RelE is the toxin of a bacterial toxin-antitoxin pair, or addiction module. The site considered here combines strand and helix surfaces, with aliphatic and aromatic side chains lying among charged ones.

Target sequence: MYEIIISEKLSKKLIKLRKKNILQFNAIFKKAEEIQIDPQRYKNLRYPLNNLKRVHIDSHFVLLYSVDEETKTIILEDFIHHDFAY

The binder is a nanobody of 119 residues, numbered sequentially along the chain and not by an antibody scheme.

Starting sequence: QVQLQESGGGLVQPGGSLRLSCAASGFTFSEYFMYWVRQAPEKGLEWVSTIFDNGDITYYKDSVKGRFTVSRDNAKNTLYLQMNSLKPEDAAQYYCARGYSDRGAPKYRGQGTQVTVSS

All structures and effects described here come from computational prediction, not measurement. Each variant makes one or more replacements in the binder and is compared with the working design, the best obtained up to that point.

## Variant 1: Y35T

Y35T, in CDR1, is predicted to be severely damaging. The binder's tyrosine forms a hydrogen bond to the backbone of target I6, whereas with threonine no reliable complex can be modelled. The lost bond is one possible cause, but a single replacement cannot establish that it is needed.

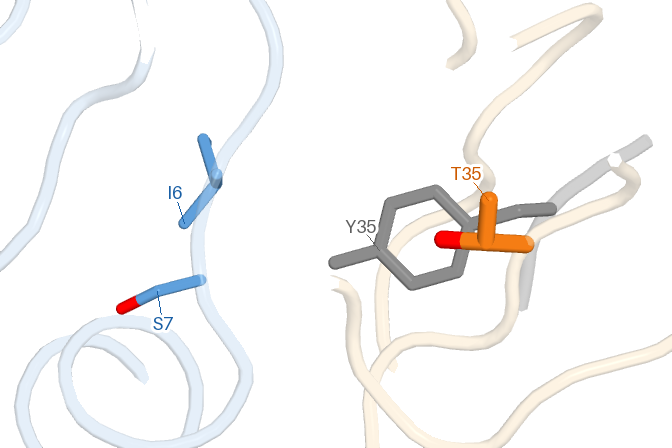
Y35T beside target I6 and S7, with the old side chain gray, the new one orange and target residues blue. Throughout, dashed lines are the polar contacts of just the one model drawn; the text counts only contacts that most of the models share.

## Variant 2: Y35K

Lysine at the same position, Y35K, is also predicted to be very damaging, and the binder's placement is again uncertain. A flexible, charged side chain may be poorly accommodated where the tyrosine meets the backbone of target I6.

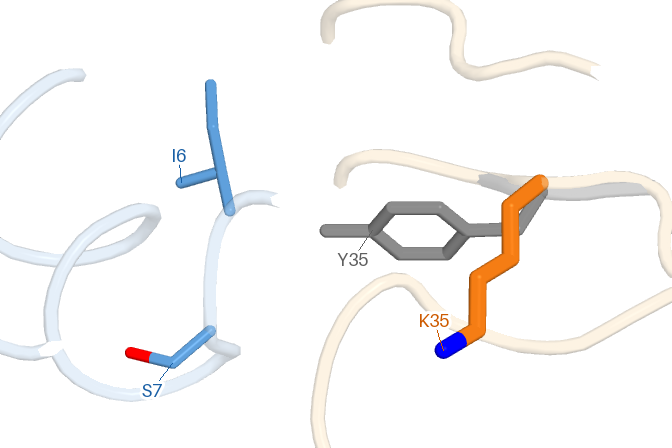
Y35K laid onto the working design's pose, near target I6 and S7.

## Variant 3: F52L/I57V

The CDR2 pair F52L/I57V is predicted to be damaging. Binder F52 rests against target I6, F25 and F29, of which leucine reaches only F29. Binder I57 meets target F25, a contact that valine loses. Both smaller side chains cover less hydrophobic surface, so either or both may be responsible.

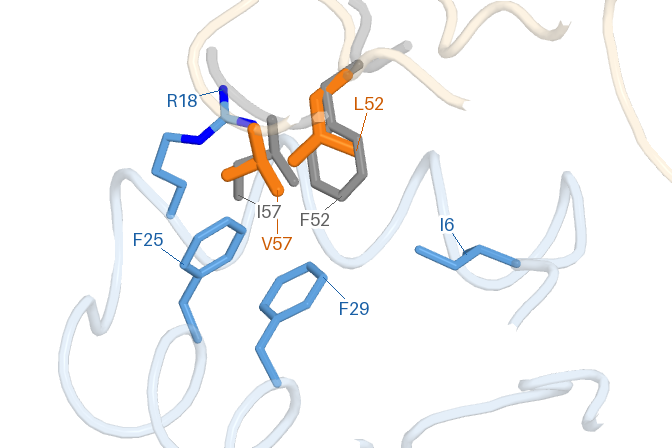
F52L/I57V with target I6, R18, F25 and F29.

## Variant 4: G99R

A damaging effect is predicted for G99R in CDR3. The glycine only grazes target E8, and although arginine could in principle pair with that carboxylate, the variant has no dependable binding geometry. The loop may need the small size or backbone freedom of glycine.

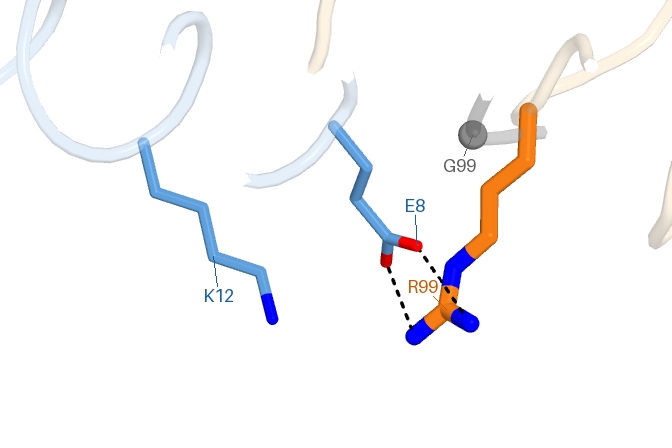
G99R near target E8 and K12.

## Variant 5: S101F/K107F

S101F/K107F is predicted to be tolerated, with essentially no change, and is not kept. Neither serine nor phenylalanine at binder position 101 engages the target consistently. Replacing binder K107 removes its packing and salt bridge with target E8, and binder Y100 loses its backbone hydrogen bond to the same residue. The contacts do not explain why these losses cost so little.

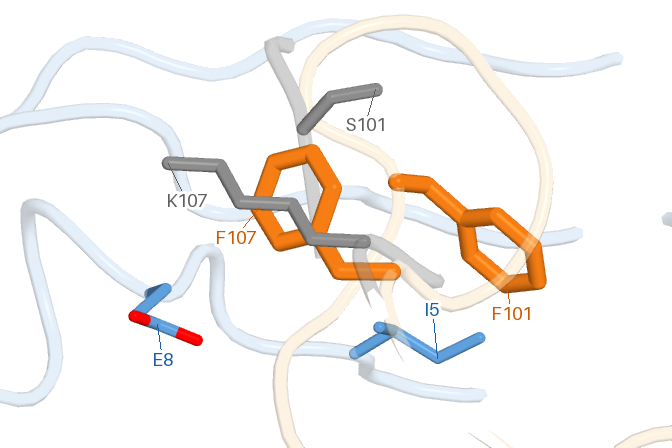
S101F/K107F with target I5 and E8.

## Variant 6: F52E

F52E is predicted to be strongly damaging, leaving no credible model of the complex. Glutamate would put a carboxylate where the ring lies against target I6, F25 and F29. These nonpolar residues probably offer nothing to repay the cost of stripping water from a charge.

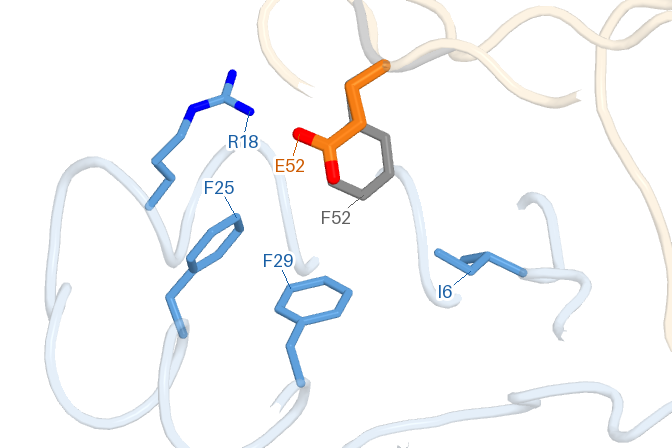
F52E superimposed on the working design's pose, with target I6, R18, F25 and F29.

## Variant 7: Y32D

In CDR1, Y32D is predicted to be highly damaging. The tyrosine lies against target K12, while the aspartate variant cannot be placed reliably. Aspartate might seem a good partner for lysine, but it offers little packing surface and may be repelled by nearby target E8.

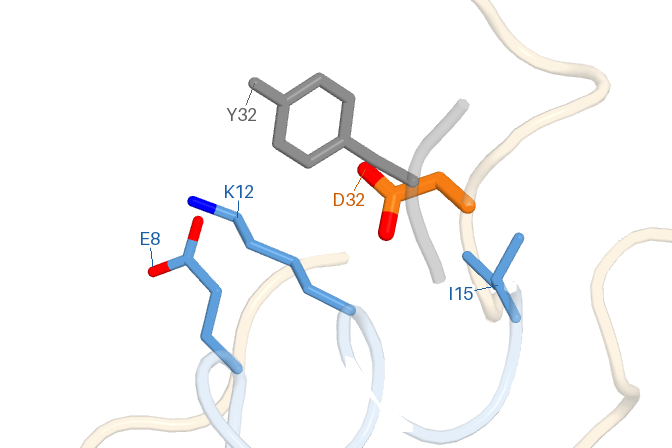
Y32D beside target E8, K12 and I15.

## Variant 8: I57F

The replacement I57F is predicted to be neutral. Phenylalanine contacts target F25, as isoleucine does, so the larger ring finds no new partner. Elsewhere, target E8 gains packing from binder Y32 but loses its salt bridge with binder K107. The starting sequence remains the working design.

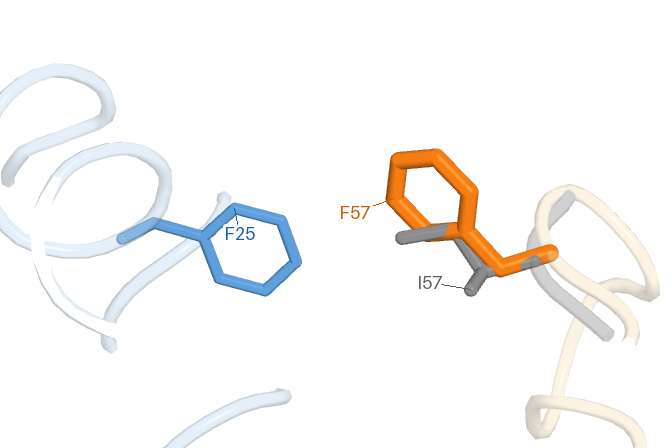
I57F against target F25.

## Variant 9: Y35N

Y35N is predicted to be advantageous and enters the working design. Asparagine gives up the hydrogen bond to target I6 and makes no persistent target contact itself, so that bond is dispensable. The gains appear elsewhere, as binder Y32 packs against target E8 and binder Y59 against target I6.

Asparagine may allow the surrounding surface to settle closer to the target. Small size alone cannot be the reason, given the result with threonine, and the contacts leave that difference unexplained.

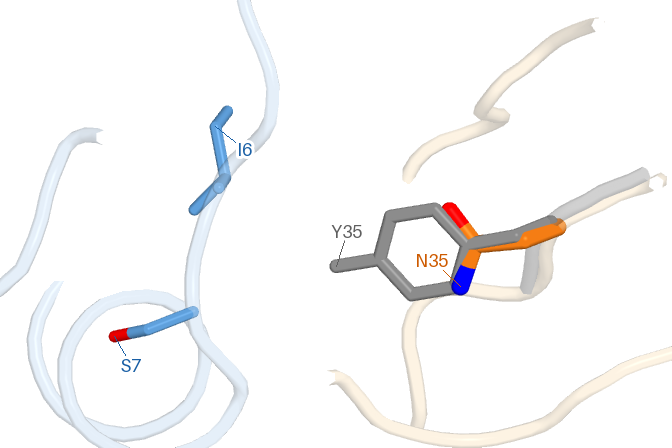
Y35N near target I6 and S7.

## Variant 10: D53S/Y59F

Together, D53S/Y59F are predicted to be severely damaging, and no trustworthy arrangement emerges. In the working design, binder D53 touches target I15 and forms a salt bridge with target R18, while binder Y59 covers target I4, I6 and F29. Losing the charge is a plausible cause, since phenylalanine preserves the ring, but neither replacement is tested alone.

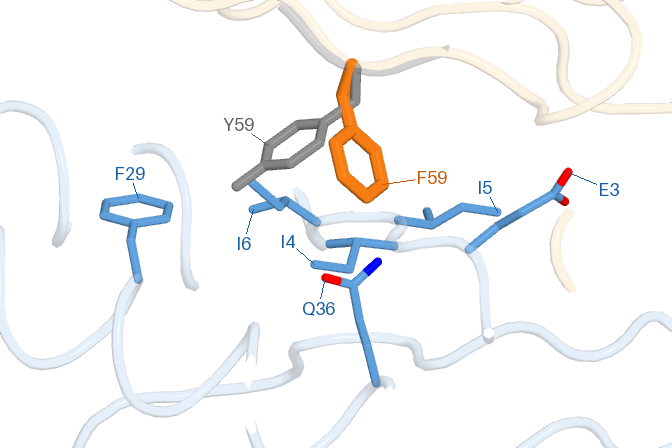
Y59F laid onto the working design's pose, with target E3, I4, I5, I6, F29 and Q36.

## Variant 11: Y32Q

Y32Q is predicted to be damaging. The tyrosine now leans on target E8, whereas glutamine holds no lasting contact. Taken with the aspartate result, this suggests that the broad aromatic face supplies packing that smaller polar groups do not.

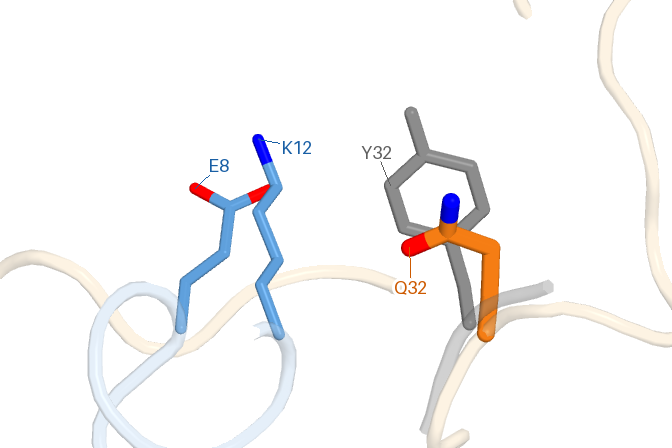
Y32Q with target E8 and K12.

## Variant 12: F52Y/K107H

The prediction for F52Y/K107H is strongly damaging, with the binding mode unresolved. Tyrosine adds a hydroxyl where binder F52 meets target I6, F25 and F29, and histidine is unlikely to sustain the salt bridge from binder K107 to target E8. Because an earlier variant tolerates losing K107, suspicion falls on the hydroxyl, although its effect is not isolated.

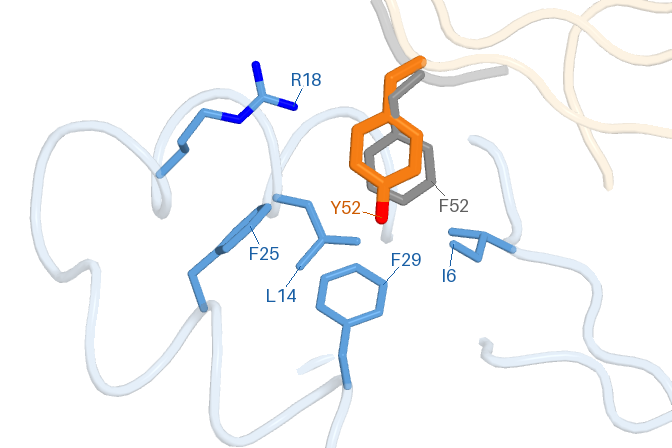
F52Y among target I6, L14, R18, F25 and F29.

## Variant 13: Y59M

Y59M, in CDR2, is predicted to be advantageous and is carried forward. Methionine keeps the tyrosine's contacts with target I4 and I6 but gives up target F29. The contacts alone do not account for the gain, though a flexible nonpolar chain may fit the branched isoleucines better than a rigid ring.

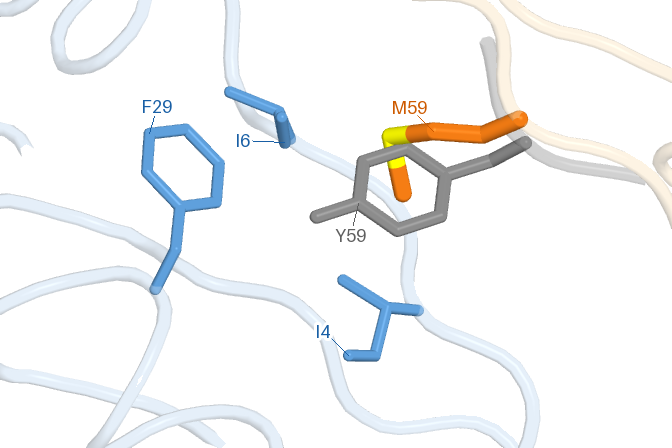
Y59M beside target I4, I6 and F29.

## Variant 14: F52R

F52R is predicted to be very damaging. The phenylalanine still sits against target I6, F25 and F29, and with arginine the complex cannot be modelled with confidence. Charges of both signs thus fare badly here, consistent with a patch that requires a nonpolar partner.

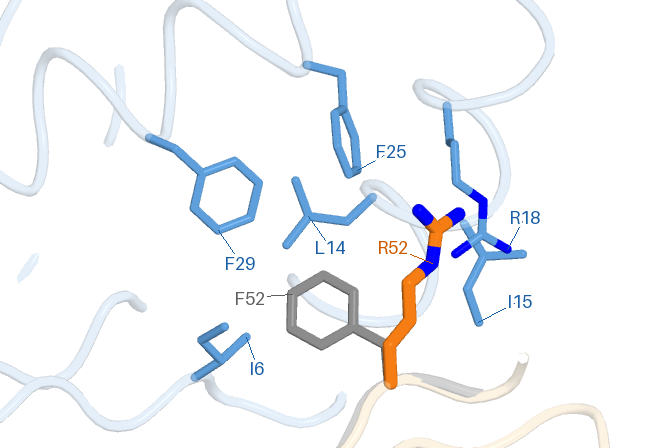
F52R overlaid on the working design's pose, with target I6, L14, I15, R18, F25 and F29.

## Variant 15: I57R/P106F

The combination I57R/P106F is predicted to be advantageous, and both replacements join the working design. Binder R57 retains the contact with target F25, extends to target F29 and forms a hydrogen bond to target N26. Arginine may suit this position because its aliphatic stem can lie along the rings while its tip reaches a polar partner.

Binder F106 only brushes target I5, where proline has no regular contact. Nearby, binder R98 gains packing against target E8, and binder Y100 against target S7 and I75. The benefit cannot be assigned to either replacement alone.

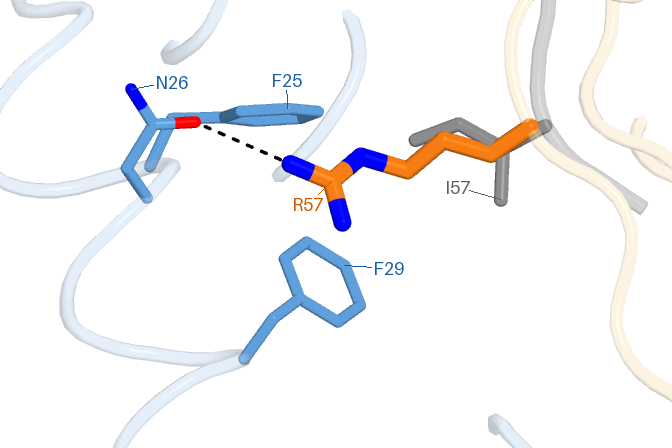
I57R with target F25, N26 and F29.

## Variant 16: D102R

D102R is predicted to be tolerated without appreciable change and is not adopted. Arginine packs against target E77, which aspartate scarcely reaches, but forms no salt bridge. Binder F106 gains firmer contact with target I5 while binder R98 loses its packing against target E8, so the changes may offset one another.

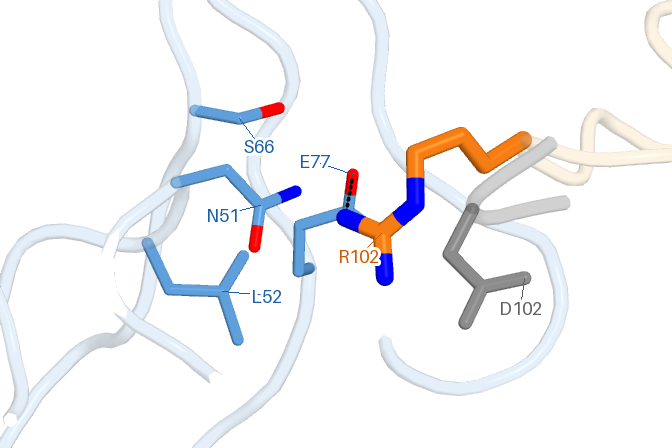
D102R near target N51, L52, S66 and E77.

## The resulting design

The best design overall carries Y35N/I57R/Y59M/P106F. It is predicted to be far better than the starting nanobody, and its interface is modelled with confidence.

Final sequence: QVQLQESGGGLVQPGGSLRLSCAASGFTFSEYFMNWVRQAPEKGLEWVSTIFDNGDRTMYKDSVKGRFTVSRDNAKNTLYLQMNSLKPEDAAQYYCARGYSDRGAFKYRGQGTQVTVSS

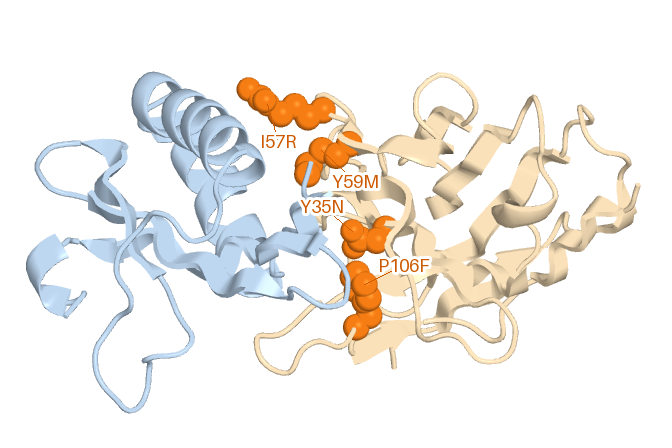
The whole final complex, with the target pale blue, the binder pale orange and the side chains that differ from the start as orange spheres.

## What RelE asks of a binder

The predictions favor a nonpolar center. Binder F52 covers target I6, F25 and F29, and every variant that replaces it fares worse. Binder F33, which is never varied, meets target I6, S11, L14 and I15. Beside them, methionine is preferred to tyrosine at binder position 59, and asparagine is the best residue tried at 35, apparently through indirect effects. Arginine at binder position 57, introduced together with F106, combines packing with a hydrogen bond.

Around this center, the favored design matches the target's charges. Binder D53 and D56 pair with target R18, binder R98 with target E8, and binder K61 with target E3. Binder Y32, W47 and Y100 add aromatic packing, and the backbones of binder G99 and Y100 form hydrogen bonds to target E8. Several of these residues are never replaced, so their importance is inferred from structure alone.

On the binder, the predictions argue against a charge at 52, aspartate or glutamine at 32, threonine or lysine at 35, and arginine at 99. They also disfavor shrinking 52 and 57 together, as well as the pairs D53S/Y59F and F52Y/K107H. Positions 101, 102 and 107 accept the replacements S101F/K107F and D102R, but with no predicted benefit.